Editing a minibinder against a Xanthomonas DUF4102 protein

An arginine on an exposed strand stood at the middle of the binding site, offering a partner both its backbone and its positively charged side chain. It belonged to the target, a DUF4102 domain-containing protein from Xanthomonas, of which the sequence here may be a single domain.

Target sequence: MLTDAKLRALKPKVAAFRVAGSNGLCIEVRPTASEAWRYRYRYAGKPSIVAIGEYPAMSLMPARAERVLTSRPKR

Starting minibinder, 71 residues: SIETRRETVMSKKGRTYTFTVEIEVDSKGEVVLAVIPESEPGYVVEYLYPTREEARRQALSAIEEQADELD

All structures and changes in binding described here came from prediction, and none from experiment.

That arginine was the target's Arg18. The binder's fourth strand ran alongside it, with Val44, Glu46 and Leu48 making backbone hydrogen bonds to the target's Ala20, Arg18 and Ala16, respectively. The binder's second strand and the following loop met another patch, around the target's Arg42, Pro47 and Ser48. Each variant was made from the baseline, meaning the best design so far, and compared with it. Edits always refer to the binder.

The first variant, Y43F/E46R, was predicted to bind far worse. In the starting binder, Tyr43 lay against the target's Lys6 and Val19, and Glu46 formed salt bridges with the target's Arg18 and Arg40. The variant could not be placed reliably on the target. Repulsion among arginines was a plausible cause, although the two edits were not separated.

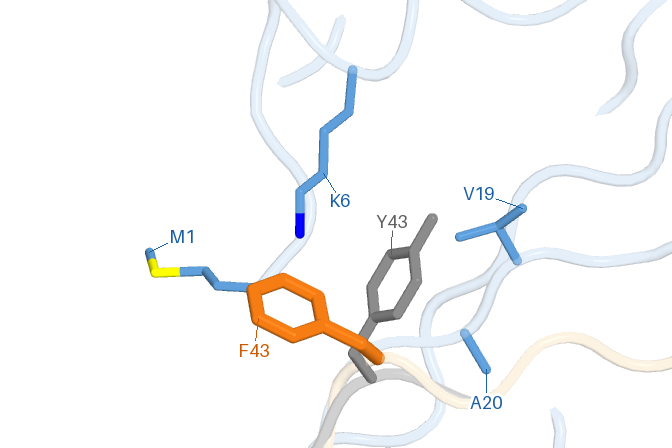
Y43F is shown laid onto the baseline's pose near target Met1, Lys6, Val19 and Ala20, with the old side chain gray, the new one orange and target residues blue. In every panel, a dashed line is a polar contact in that particular model; only those that persist from model to model count as bonds in the text.

L48I left predicted binding about the same, and leucine stayed. Isoleucine kept the backbone hydrogen bond to the target's Ala16 and still rested on its Arg18, but no longer packed against Ala16. The position seemed to tolerate a modest change in hydrophobic shape.

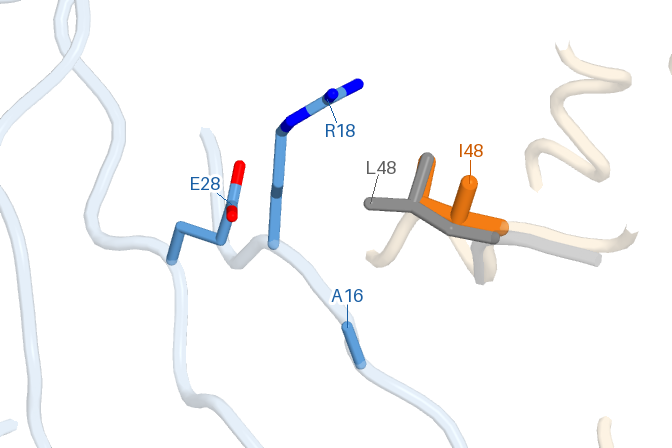
L48I is shown beside target Ala16, Arg18 and Glu28.

L48R made a poorer predicted binder and was dropped. No dependable arrangement of the complex emerged, so the new contacts were unknown. Leucine had lain against the target's Arg18, and a positive charge probably suited that neighbor less well than a hydrocarbon did.

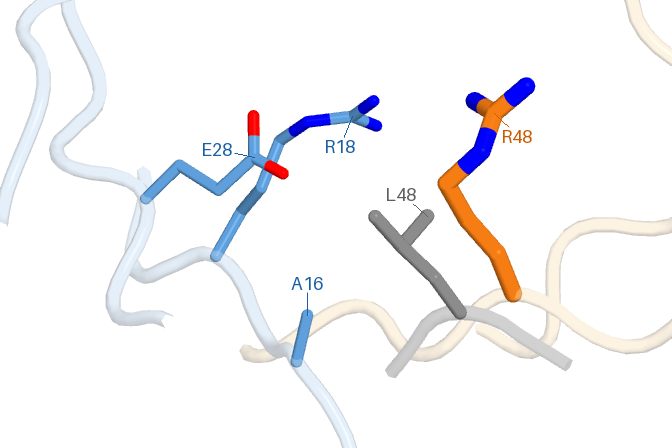
L48R is shown with target Ala16, Arg18 and Glu28.

Y47A was predicted to diminish binding greatly, leaving the baseline unchanged. The tyrosine had packed against the target's Lys13 and Phe17, and with alanine the binder's placement became uncertain. An aromatic ring can cover both a lysine's carbon chain and another ring, a surface that a methyl group presumably could not replace.

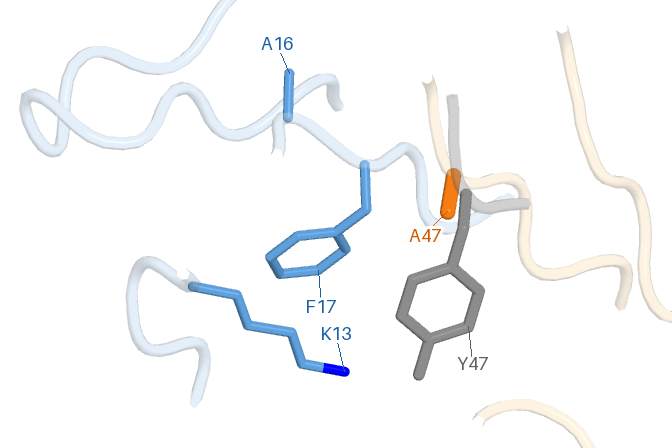
Y47A is shown near target Lys13, Ala16 and Phe17.

V44Y was predicted to bind far better and became the baseline. Valine had offered only a backbone hydrogen bond to the target's Ala20, whereas tyrosine kept that bond and also packed against the alanine. A small target residue leaves room for a large partner, which may explain the gain. Elsewhere, the binder's Asp26 and Glu30 gained salt bridges to the target's Arg18, while binder Glu40 lost its hydrogen bond to the backbone of target Met1.

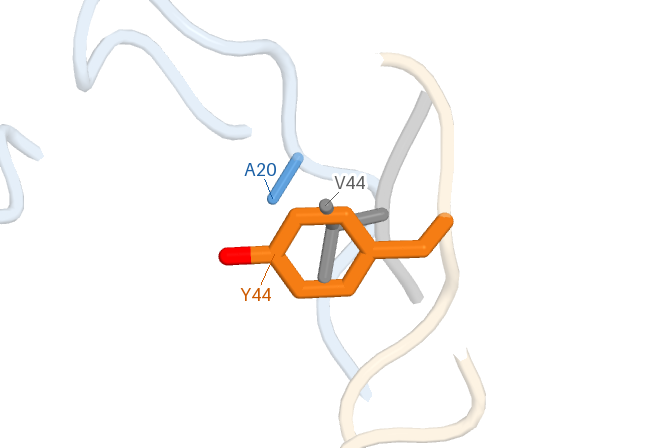
V44Y is shown next to target Ala20.

D26N/V45M was a much poorer predicted binder and was set aside. Asn26 still touched the target's Pro47 but, being neutral, lost the salt bridge to target Arg18. Met45 reached the target's Val19 as well as the Phe17 that valine had touched, while the binder's Leu48 and Tyr49 lost packing farther along the strand. Either the missing charge or a strand disturbed by extra bulk could have been responsible.

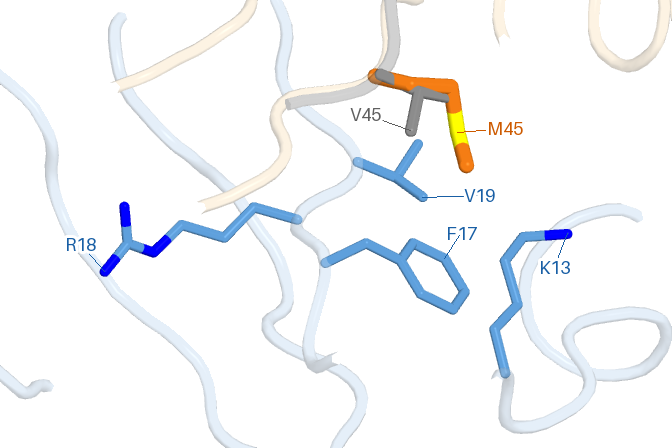
V45M is shown among target Lys13, Phe17, Arg18 and Val19.

E30M/E46S was predicted to bind far worse, and neither edit was kept. Met30 made no lasting contact where glutamate had paired with the target's Arg18. Ser46 preserved the backbone hydrogen bond but gave up the salt bridges to the target's Arg18 and Arg40. Together, the edits suggested that strand pairing needed support from acidic side chains.

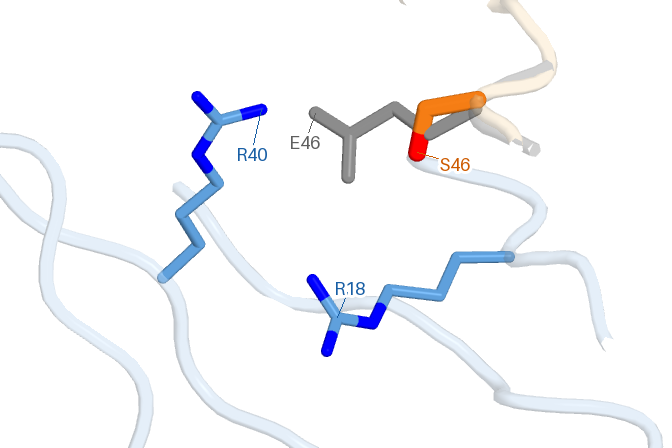
E46S is shown with target Arg18 and Arg40.

I23M/G42D was predicted to boost binding, and both edits entered the baseline. Binder position 23 had no steady contact with the target before or after. Asp42 settled against the target's Ser22, which glycine had only grazed. The binder's Tyr43 and Glu46 gained packing on the target's Leu2 and Arg18, respectively, though binder Glu30 lost its salt bridge to that arginine. A better-seated loop was one possible explanation, but this variant could not divide the credit.

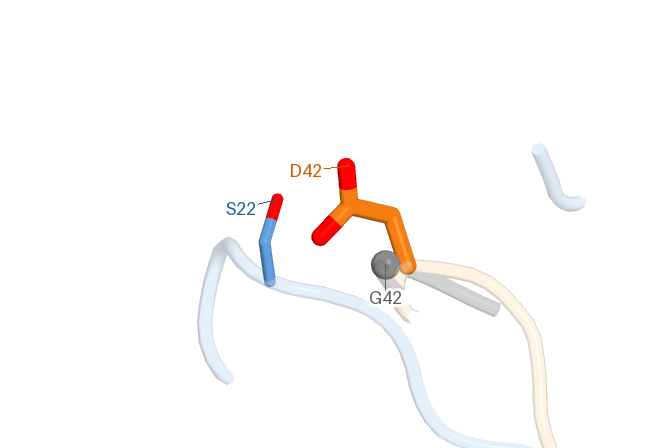
G42D is shown beside target Ser22.

V32I/T51S/Q58M was predicted to bind about as well as the baseline and was not adopted. Ile32 leaned on the target's Pro47, where valine had merely brushed target Arg18. Binder positions 51 and 58 stayed out of steady contact. Losses elsewhere, including the salt bridge from binder Asp26 to target Arg18, may have offset the added packing.

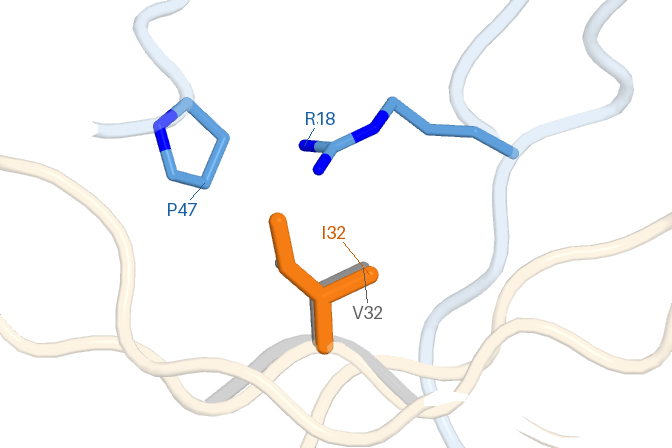
V32I is shown with target Arg18 and Pro47.

S27D made no appreciable difference to predicted binding, so the baseline stood. Aspartate retained serine's backbone hydrogen bond to the target's Pro47 and its packing on target Ser48, and added a hydrogen bond to the latter. The binder's Tyr44 also gained one to the target's Arg40. Exposed hydrogen bonds compete with water, which may be why these brought no clear benefit.

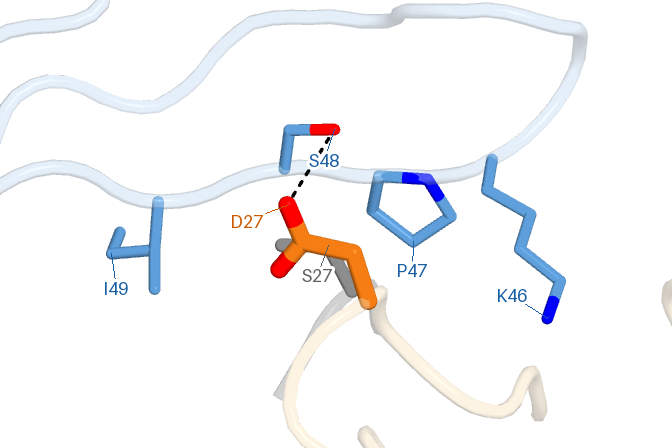
S27D is shown near target Lys46, Pro47, Ser48 and Ile49.

Y44R/E46K/L48V was predicted to diminish binding sharply and was discarded. The three original residues had paired with the target's strand and covered its Ala20, Arg18 and Ala16, while the variant had no trustworthy placement. Adding positive charges near the target's Arg18 and Arg40 probably hurt, though lost packing could also have contributed.

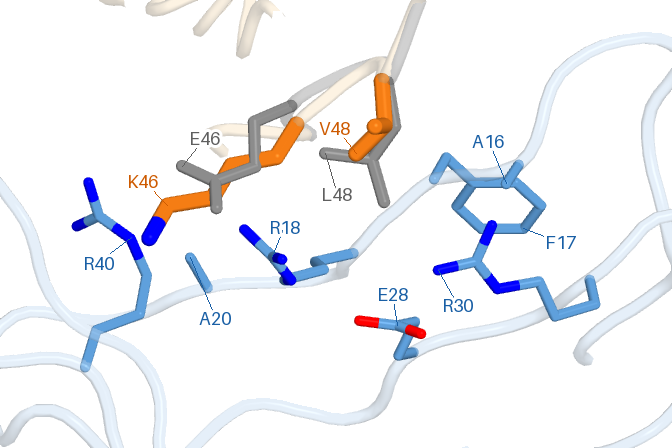
L48V and E46K are shown laid onto the baseline's pose near target Ala16, Arg18, Glu28, Arg30 and Arg40.

S27D/V32I/E40N was a better predicted binder and became the baseline. Asp27 again hydrogen-bonded to the target's Ser48, and Ile32 again met target Pro47. Asn40 had no stable contact, where glutamate had just reached the target's Met1. The binder's Glu30 also replaced its Asp26 as a salt-bridge partner of target Arg18. Since S27D and V32I had each appeared in a variant with no gain, the benefit may have come from their combination or from E40N. The contacts did not settle which.

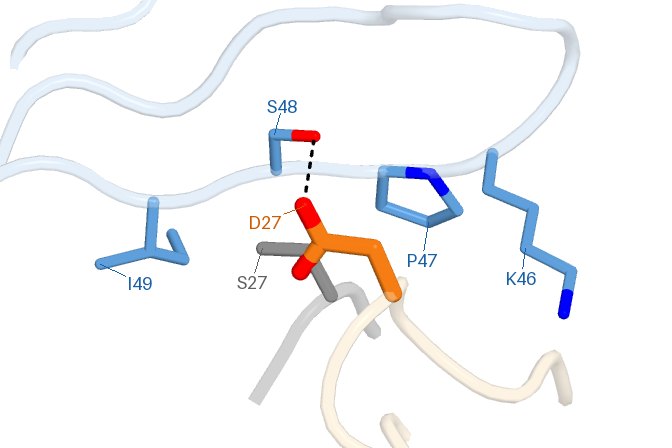
S27D is shown alongside target Lys46, Pro47, Ser48 and Ile49.

E30K was predicted to bind worse, and glutamate remained. It had formed salt bridges with the target's Arg18 and Arg30, whereas lysine found no steady partner. As a lone edit, this gave fairly direct evidence that a negative charge suited this position better than a positive one.

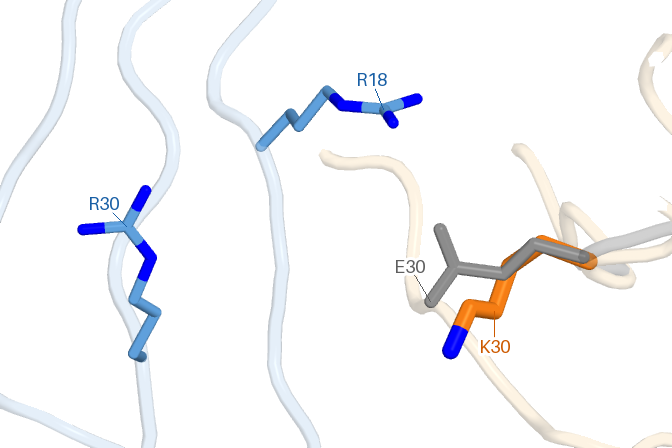
E30K is shown with target Arg18 and Arg30.

D27K/Q66V was a far poorer predicted binder and was not carried forward. Lys27 lost the hydrogen bonds to the target's Pro47 and Ser48, only skimming those residues and the target's own Tyr43. Val66 lost glutamine's faint contact with target Lys13, and the salt bridge from binder Glu30 to target Arg18 also disappeared. A lysine near the target's Lys46 may have loosened the loop, but a role for Q66V could not be excluded.

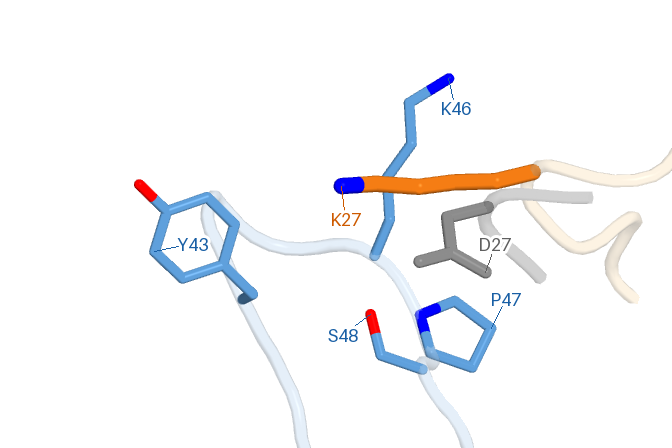
D27K is shown near target Tyr43, Lys46, Pro47 and Ser48.

V45L/E46R was predicted to bind much worse, and the baseline held. Val45 had rested on the target's Phe17, and Glu46 had bridged its Arg18 and Arg40. The variant gave no reliable complex to inspect. Every variant that replaced the binder's Glu46 had fared far worse, which pointed to the importance of that acid, although it was never edited alone.

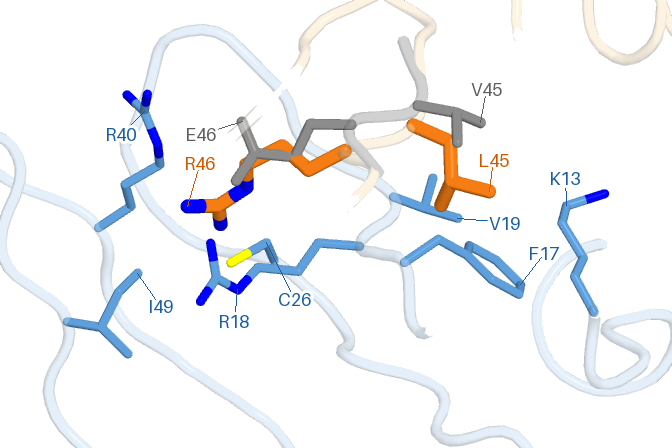
E46R and V45L are shown laid onto the baseline's pose near target Phe17, Arg18, Val19 and Arg40.

D42G/Y43F left predicted binding essentially unchanged and was not kept. Gly42 made a backbone hydrogen bond to the target's Ser22, which aspartate had by then been touching only lightly. Phe43 covered the same target residues as tyrosine, namely Met1, Leu2, Lys6 and Val19. The hydroxyl thus appeared dispensable, making E46R the likelier cause of the first variant's decline. Nor did the binder's Asp42 seem essential in this setting.

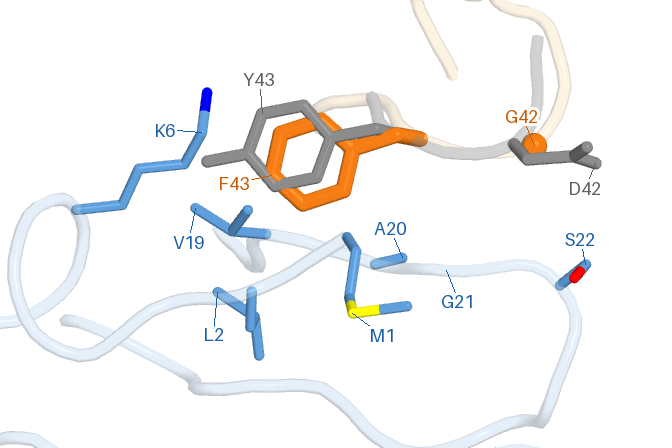
Y43F and D42G are shown with target Met1, Leu2, Lys6, Val19, Ala20, Gly21 and Ser22.

The best design overall carried I23M/S27D/V32I/E40N/G42D/V44Y. It was predicted to bind far better than the starting design, with a confidently modelled interface.

Final sequence: SIETRRETVMSKKGRTYTFTVEMEVDDKGEVILAVIPESNPDYYVEYLYPTREEARRQALSAIEEQADELD

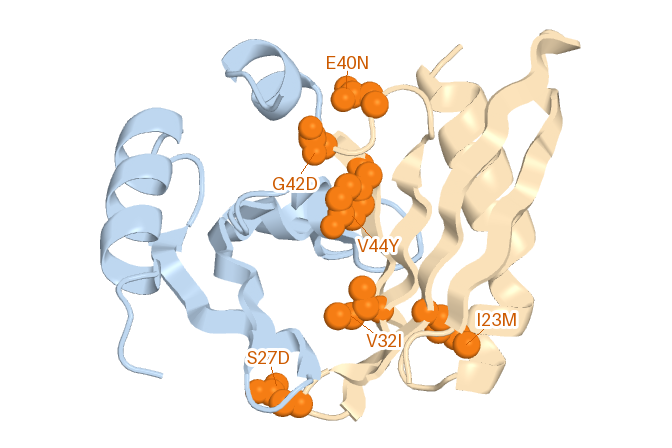
The final complex is shown with the target pale blue, the binder pale orange and the side chains that differ from the start as orange spheres.

Taken together, the predictions favored a binder strand paired with the target's backbone from Ala16 to Ala20. On that binder strand they favored an aromatic ring at 43, tyrosine at 44 over the target's Ala20 and Gly21, glutamate at 46 facing its Arg18 and Arg40, tyrosine at 47 against its Lys13, and leucine or isoleucine at 48. Valine remained the safest choice at 45, although larger residues were tried only alongside other edits.

Around that strand, the favored binder met a basic target with acids: Glu30 for the target's Arg18 and Arg30 and, though never edited, Glu24 for its Arg42 and Glu65 and Glu69 for its Lys13. The target's Pro47 and Ser48 were suited by aspartate or serine at binder position 27, with a branched hydrophobic residue nearby at 32. The predictions argued against removing the ring at binder position 47, stripping acids from around the target's Arg18, or introducing positive charge at binder positions 30 and 48, and probably at 27 and 46 as well.